Student: The target is a DUF4286 family protein from Pseudomonas: MARSRYLVFSNPVPGREAEFDAWYDRRHLKDVLATPGFVAAQRFRSAAGEGPDGTRYLAMYEVVGRDPVAALKRLRAKVDSAALLISPALDLGSVSASLWLPASEP

The starting nanobody, numbered sequentially along its chain, is: QVQLQESGGGLVQPGGSLRLSCAASGSFKSIAGMGWYRQPPGKQREWVATINPYGEEAYADSVKGRFAISRDNAKNTVYLQMNDLKPEDTAVYYCNALKSAHPSWGQGTQVTVSS

In silico complex, binder last:
């Protein structure tokens, strides 16, 4: 069963990189993974600041199930209701997120 | 779709004050986080301040102690109180919010600080 990927590129606000990492690692990944359909996460740094619009950080989530779009809608409902704690260290204007569906079988 | 509208800009002398407003339109009841950004003439947009629904605030070093962000959840509005304004604060000010996967930018509100 091929897994979809939800990719979230972002930056911390200047000078709050440690707070951003701590919030992401200690709280945010776990909160996202509590959403049905989201089963794994890993964070990455860009080798050369080459993410969209120069973003330096990526959170990659694996999404399972027959309807990954529905899983994303469940996550978005948490964001839209302020049910997720979002650190003020996140640069909101830097966020670029997209869902990627399998194009081939594993 | 939620739309954000900035207002409250203007021309002010150094040392003066302005209060900017960012009102959300649509059937939106709460916002996970809101922030203010600014774009000085000929420069890239830079972060100014952020507030989340739990009242946690963060400020850029250049404005800390002079600017105060606040939110009115009943009106879906975020404010930026700008005191002791300096010519370096001259910029178009934008608000943004974490609302869906791709935040969008409004037209902004011009703040000009000159003698």
């Amino acid at each position: 069963m091929a897994r979809s990927r939800y990719l979230v590129f972002s930056n911390p606000v200047p000078g709050r990189e440690a707070e951003f990492d701590a919030w992401y690692d200690r709280r945010h990944l776990k909160d996202v993974l509590a959403t049905p359909g989201f089963v794994a996460a890993q964070r990455f740094r860009s080798a050369a600041g080459e993410g969209p619009d120069g973003t330096r950080y990526l959170a990659m989530y694996e999404v399972v199930g027959r309807d990954p779009v529905a899983a994303l809608k469940r996550l978005r409902a948490k964001v839209d209701s302020a049910a997720l704690l979002i650190s003020p260290a996140l640069d909101l204007g830097s966020v670029s997120a997209s869902l990627w569906l399998p194009a081939s079988e594993p | 779709q939620v739309q954000l509208q900035e207002s409250g800009g203007g021309l002010v002398q150094p040392g003066g004050s302005l209060r900017l407003s960012c009102a959300a339109s649509g059937s939106f009841k709460s916002i996970a986080g809101m922030g203010w950004y600014r774009q000085p003439p000929g420069k890239q947009r830079e972060w100014v301040a952020t507030i989340n629904p739990y009242g946690e605030e963060a400020y850029a070093d250049s404005v800390k102690g002079r600017f105060a962000i606040s939110r009115d959840n009943a009106k879906n509005t975020v404010y930026l109180q700008m005191n002791d304004l300096k010519p370096e604060d001259t910029a178009v000010y934008y608000c943004n919010a974490l609302k869906s996967a791709h935040p969008s930018w409004g037209q902004g509100t011009q703040v000009t600080v000159s003698s």

Tutor: Every structure and every effect on binding here comes from computation, not experiment.

Student: Up, down or flat: how do the binder changes Ile31Pro and Pro103Glu together affect binding?

Tutor: Far down, by prediction. Ile31 in CDR1 only grazes target Ala82, and Pro103 in CDR3 brushes target Leu92, Gly93 and Val95. The mutant cannot be placed reliably. Moving proline's rigidity between loops may distort them, but neither change can be singled out.

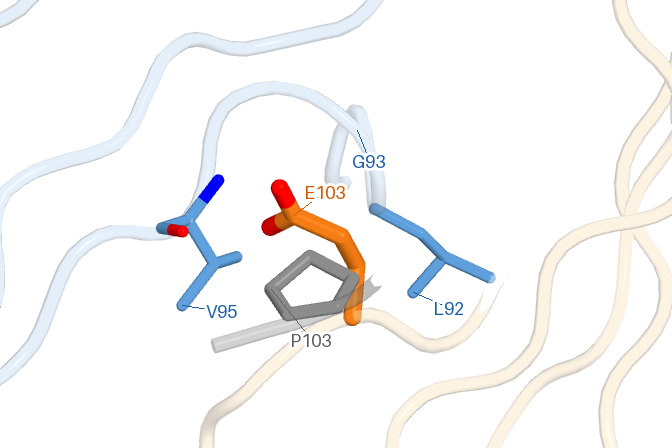
Pro103Glu near target Leu92, Gly93 and Val95, with the old side chain gray, the new one orange and target residues blue. Only one of the repeated predictions is pictured each time, with dashes for its possible hydrogen bonds; a bond that most other predictions lack is treated as absent in the text.

Student: True or false: Gly33Glu with Leu98Ala would outperform the starting design.

Tutor: False, it is predicted to do far worse, with no dependable docking arrangement. Leu98 in CDR3 rests on target Val79 and Ile86, while Gly33 in CDR1 lies near target Leu92. Trimming a hydrophobic side chain and adding charge beside a nonpolar patch could both be costly.

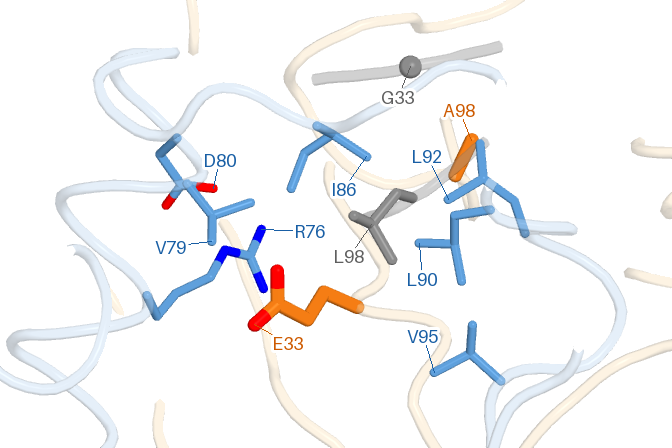
Leu98Ala and Gly33Glu near target Val79, Ile86 and Leu92.

Student: Does Ser100Gly improve or worsen binding?

Tutor: It greatly improves predicted binding and becomes the incumbent, the design to build on. Ser100 in CDR3 leans against target Arg76, whereas glycine hydrogen-bonds to it through the backbone. Binder Leu98 shifts from target Val79 and Ile86 to Leu92, while binder Ala32 gains target Ile86 and binder Thr50 gains target Leu92. Glycine's flexibility probably lets the loop settle differently.

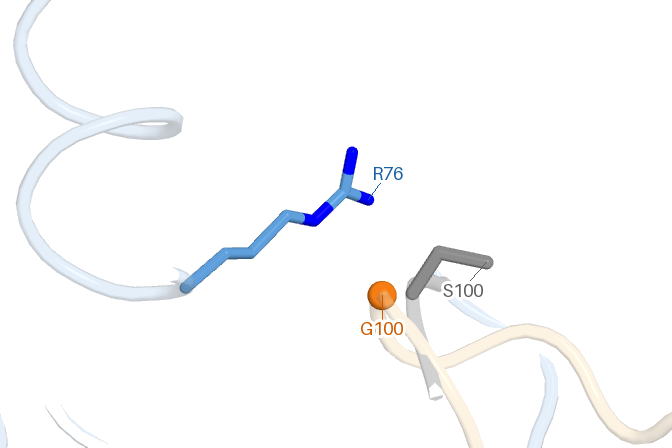
Ser100Gly beside target Arg76.

Student: Does Gly35Leu with Tyr54Asp reduce the binder's hold?

Tutor: Yes, the predicted hold is much weaker, and the complex becomes uncertain. Gly35 in CDR1 sits close to target Leu92, where leucine may not fit. Tyr54 in CDR2 lies against target Ala82 and Leu85 and hydrogen-bonds to the Ala82 backbone, which short aspartate might not reach. Either change could be responsible.

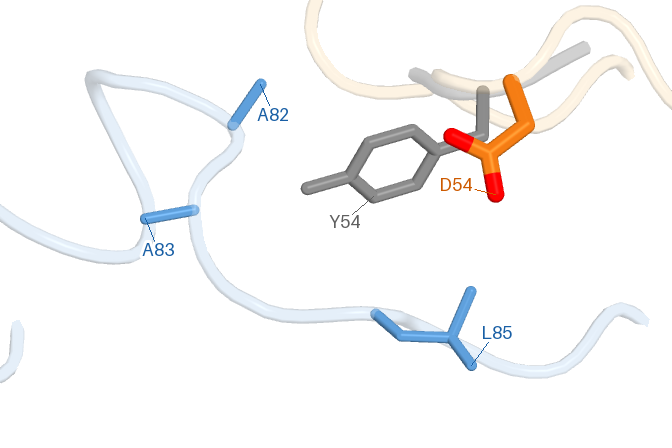
Tyr54Asp near target Ala82, Ala83 and Leu85.

Student: What does Asn96Phe do to affinity?

Tutor: It lowers predicted affinity sharply. Asn96 in CDR3 hardly meets target Leu92 and Gly93, and phenylalanine presses on both. Despite some new contacts elsewhere, the binder's framework Tyr37 loses its packing on target Asp91 and its hydrogen bond to the target Leu92 backbone, and binder Ala32 leaves target Ile86. The ring seems to disturb its neighbours' fit.

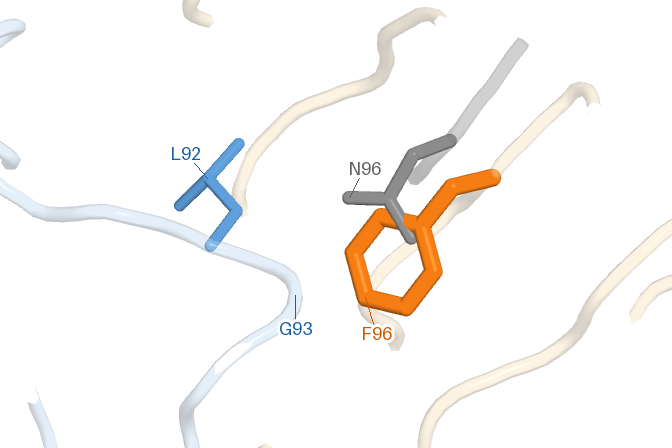
Asn96Phe beside target Leu92 and Gly93.

Student: Up, down or flat for Asn96Ser with Pro103Lys?

Tutor: Down, in the prediction. Serine only skims target Leu92. Lys103 keeps the incumbent proline's contact with target Gly93 and adds a hydrogen bond to the target Val95 backbone. The contacts don't explain the decline.

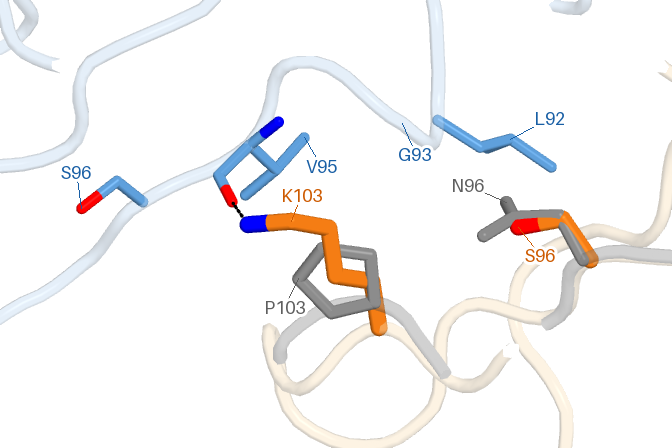
Pro103Lys and Asn96Ser near target Leu92, Gly93, Val95 and Ser96.

Student: True or false: Tyr54His with Glu56His would beat the incumbent.

Tutor: False, the two are predicted to roughly tie, so the incumbent stays. In CDR2, His54 keeps target Leu85 but gives up the packing and hydrogen bond at target Ala82. His56 rests on target Pro88 just as glutamate does, and binder Ala32 loses target Ile86. Apparently neither the Ala82 bond nor the charge at binder position 56 is essential.

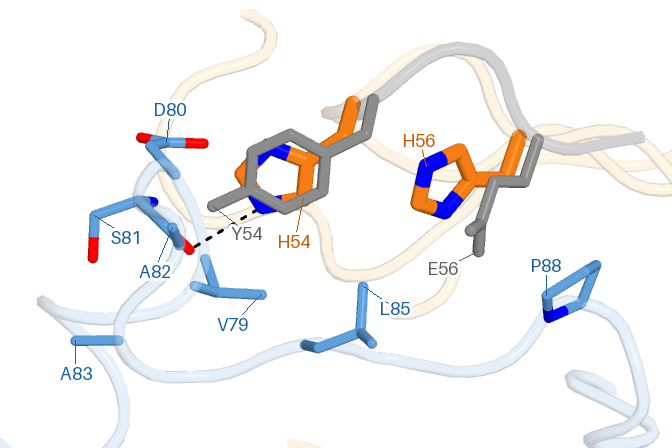
Tyr54His and Glu56His near target Ala82, Leu85 and Pro88.

Student: Can you tell me whether Asn52Val with Leu98Glu improves or worsens binding?

Tutor: It worsens predicted binding greatly, leaving no trustworthy pose. Asn52 in CDR2 hydrogen-bonds to the backbone of target Ile86, which valine's side chain cannot do. Glutamate also puts a charge where Leu98 nestles against target Leu92 and Val95. Both are plausible causes.

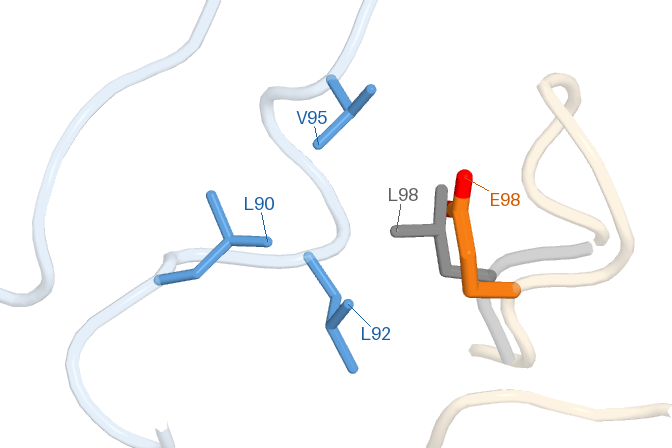
Leu98Glu near target Leu90, Leu92 and Val95.

Student: Does Thr50Phe loosen the hold?

Tutor: No, the predicted hold is about the same, and the change is not kept. Thr50 in CDR2 touches target Pro88 and Leu92. Phenylalanine extends that to target Ile86 and Ser87, and binder Pro103 picks up target Val95. There seems to be room for a ring, but more contact brings no clear gain.

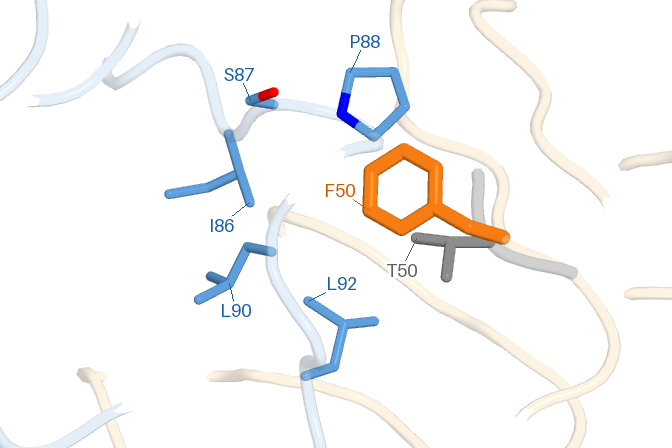
Thr50Phe among target Ile86, Ser87, Pro88, Leu90 and Leu92.

Student: What does Asn96Tyr do to affinity?

Tutor: Predicted affinity drops steeply, and no convincing complex emerges. Asparagine makes only glancing contact with target Leu92 and Gly93. With phenylalanine also faring badly, I infer that this spot accommodates aromatic rings poorly.

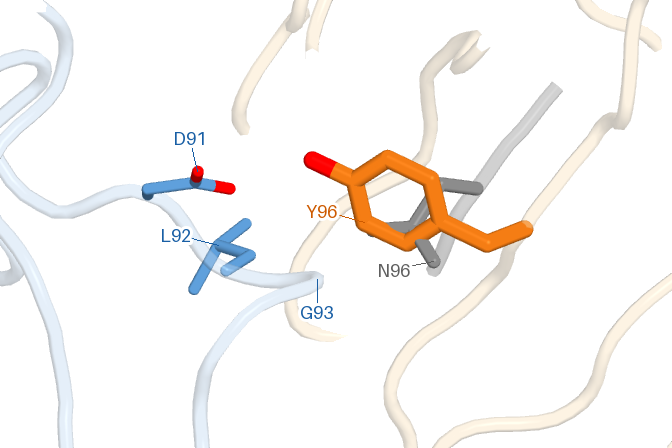
Asn96Tyr near target Asp91, Leu92 and Gly93.

Student: Up, down or flat for Ser30Asp with Leu98Pro?

Tutor: Far down, as computed, with no reliable placement. Ser30 in CDR1 has a backbone hydrogen bond with target Asp80, so aspartate could bring like charges together. Proline constrains CDR3 and removes the leucine lying on target Leu92 and Val95. Each Leu98 replacement so far fares badly, though always alongside another change.

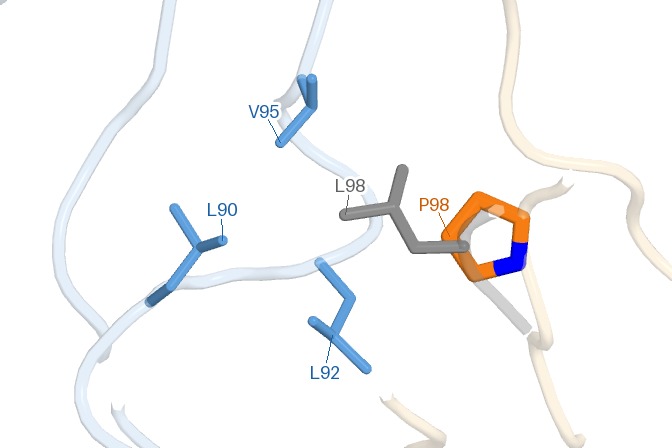
Leu98Pro, with the mutant laid onto the earlier design's pose, near target Leu90, Leu92 and Val95.

Student: True or false: Ala32Asn with Tyr54Glu would outperform the incumbent.

Tutor: False, the prediction is a near tie, and neither is kept. Asn32 in CDR1 sits against target Ile86, as alanine does. Glu54 retains target Leu85 but loses Ala82, and binder Gly100 loses its hydrogen bond to target Arg76. Those losses may be minor or offset by something the contacts don't show.

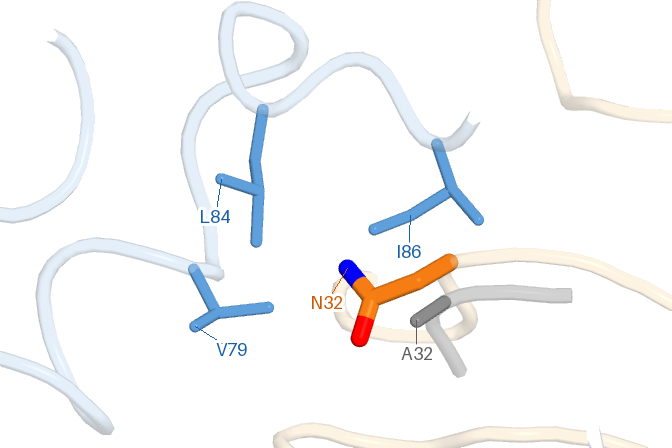
Ala32Asn near target Val79, Leu84 and Ile86.

Student: Does Gly33Ala with Ala101Tyr improve or worsen binding?

Tutor: It improves predicted binding, and both changes enter the incumbent. Ala33 adds a methyl group against target Ile86 and Leu92, where glycine offers almost nothing. In CDR3, Ala101 merely brushes the target, but tyrosine fills a pocket of target Tyr6, Val8, His28, Leu75, Val79 and Val95, hydrogen-bonding to His28. A ring with a polar tip suits that largely hydrophobic lining, although the changes share the credit.

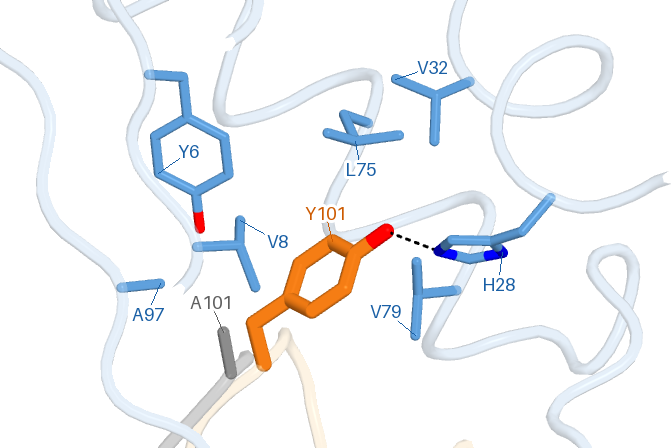
Ala101Tyr among target Tyr6, Val8, His28, Val32, Leu75, Val79 and Ala97.

Student: Does Tyr101Val reduce the hold?

Tutor: Yes, the predicted hold weakens. Valine touches only target Arg76 and Ala97, giving up the pocket and the bond to target His28. This isolates a contribution from tyrosine: valine is hydrophobic too, but seems too short for the pocket and has no polar group to compensate.

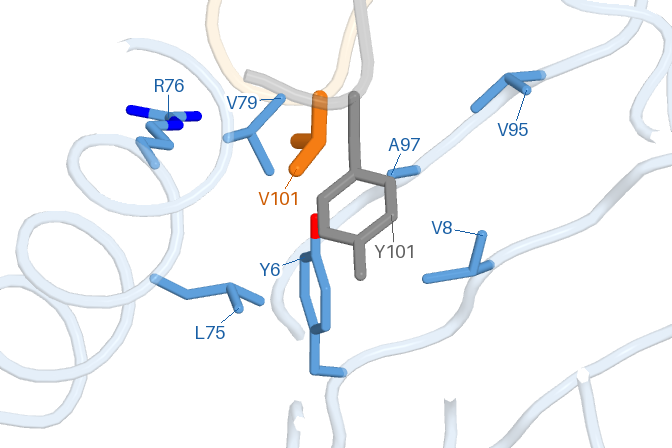
Tyr101Val near target Tyr6, Val8, Arg76 and Ala97.

Student: What do Gly100Phe and Tyr101Asp together do to affinity?

Tutor: Nothing meaningful; predicted affinity holds steady and the incumbent stays. Asp101 vacates the pocket but hydrogen-bonds to target Tyr6 and touches target Ala97. Phe100 trades glycine's backbone bonds with target Arg76 and Asp80 for packing on target Leu75 and Arg76. The new contacts may make up for the old, so glycine is not the only workable residue here.

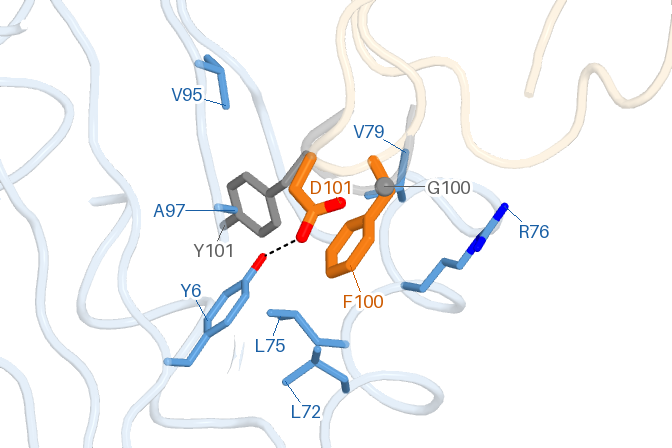
Tyr101Asp and Gly100Phe near target Tyr6, Leu75, Arg76 and Ala97.

Student: Up, down or flat for Ala32Asn with Pro53Leu?

Tutor: Up, by prediction, and both are carried forward. In this incumbent, Ala32 only skims target Val79 and Ile86. Asparagine hydrogen-bonds to the backbones of target Val79, Ser81 and Leu84 and lies against Asp80 and Ile86. In CDR2, Leu53 extends proline's contact with target Ala82 to Ser81. An amide suits exposed backbone, but Asn32 makes no such bonds in the earlier Tyr54Glu mutant, so its value probably depends on its surroundings.

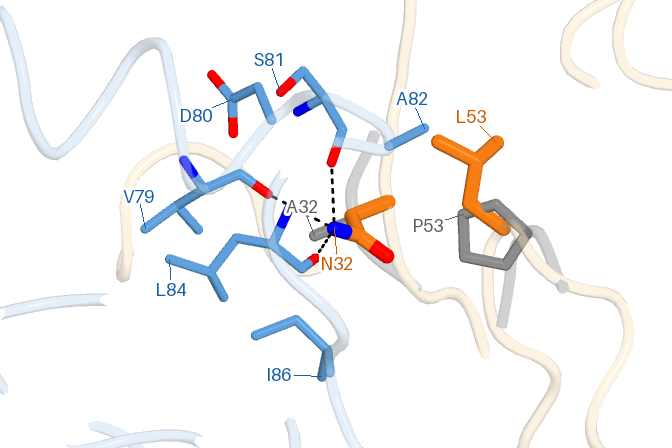
Ala32Asn and Pro53Leu near target Val79, Asp80, Ser81, Ala82, Leu84 and Ile86.

Student: True or false: Leu53Ser with Tyr101Asp would beat the incumbent.

Tutor: False, they are predicted to be about level, so neither change is kept. Ser53 scarcely reaches target Ala82, and binder Asn32 loses its bond to target Ser81. Asp101 gives up most of the pocket, but hydrogen-bonds to target Tyr6 and forms a salt bridge with target Arg76. These polar contacts, unavailable to valine, may compensate.

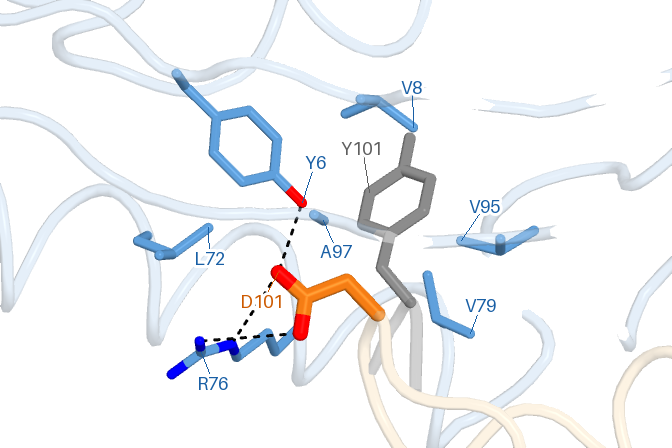
Tyr101Asp near target Tyr6, Arg76 and Ala97.

Student: Which design comes out best overall?

Tutor: The one carrying Ala32Asn, Gly33Ala, Pro53Leu, Ser100Gly and Ala101Tyr. It is predicted to bind far better than the start, with a confidently modelled interface.

Its sequence is: QVQLQESGGGLVQPGGSLRLSCAASGSFKSINAMGWYRQPPGKQREWVATINLYGEEAYADSVKGRFAISRDNAKNTVYLQMNDLKPEDTAVYYCNALKGYHPSWGQGTQVTVSS

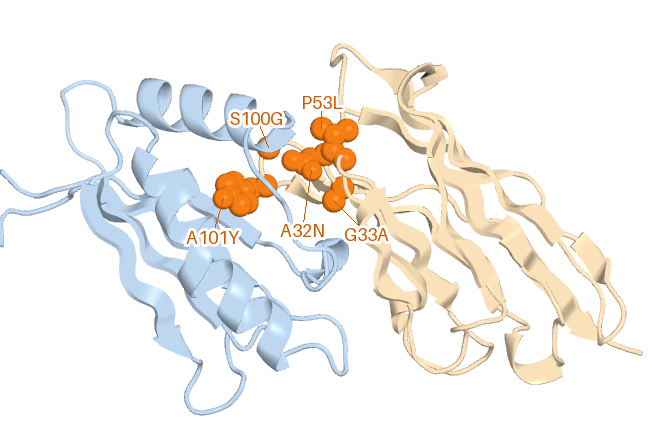
The whole final complex, with the target pale blue, the binder pale orange and side chains that differ from the start as orange spheres.

Student: So what does this target want from a binder?

Tutor: The predictions favor close coverage of the target's stretch from Arg76 to Val95, combining hydrophobic packing with backbone hydrogen bonds. On the binder, that means Ala33, Thr50 and Leu98 around target Leu92, and Leu53 and Tyr54 over target Ala82, with some latitude at 50, 53 and 54. Binder Asn32 and Asn52 supply amides for the target's backbone. Binder Tyr37 bonds to target Asp91, Trp47 rests on target Val13 and Pro14, and Lys99 pairs with target Asp80, though these three are never varied.

In CDR3, the predictions favor glycine over serine at 100, and tyrosine at 101 to fill the pocket by target His28. Aspartate at 101 keeps pace in the combinations tried, whereas valine falls behind.

They disfavor aromatic rings at binder position 96. Less certainly, since these changes come in pairs, they argue against replacing Leu98 or Asn52, putting charge at 30 or 33, adding bulk at 35, placing proline at 31, or swapping Pro103 for a charged residue.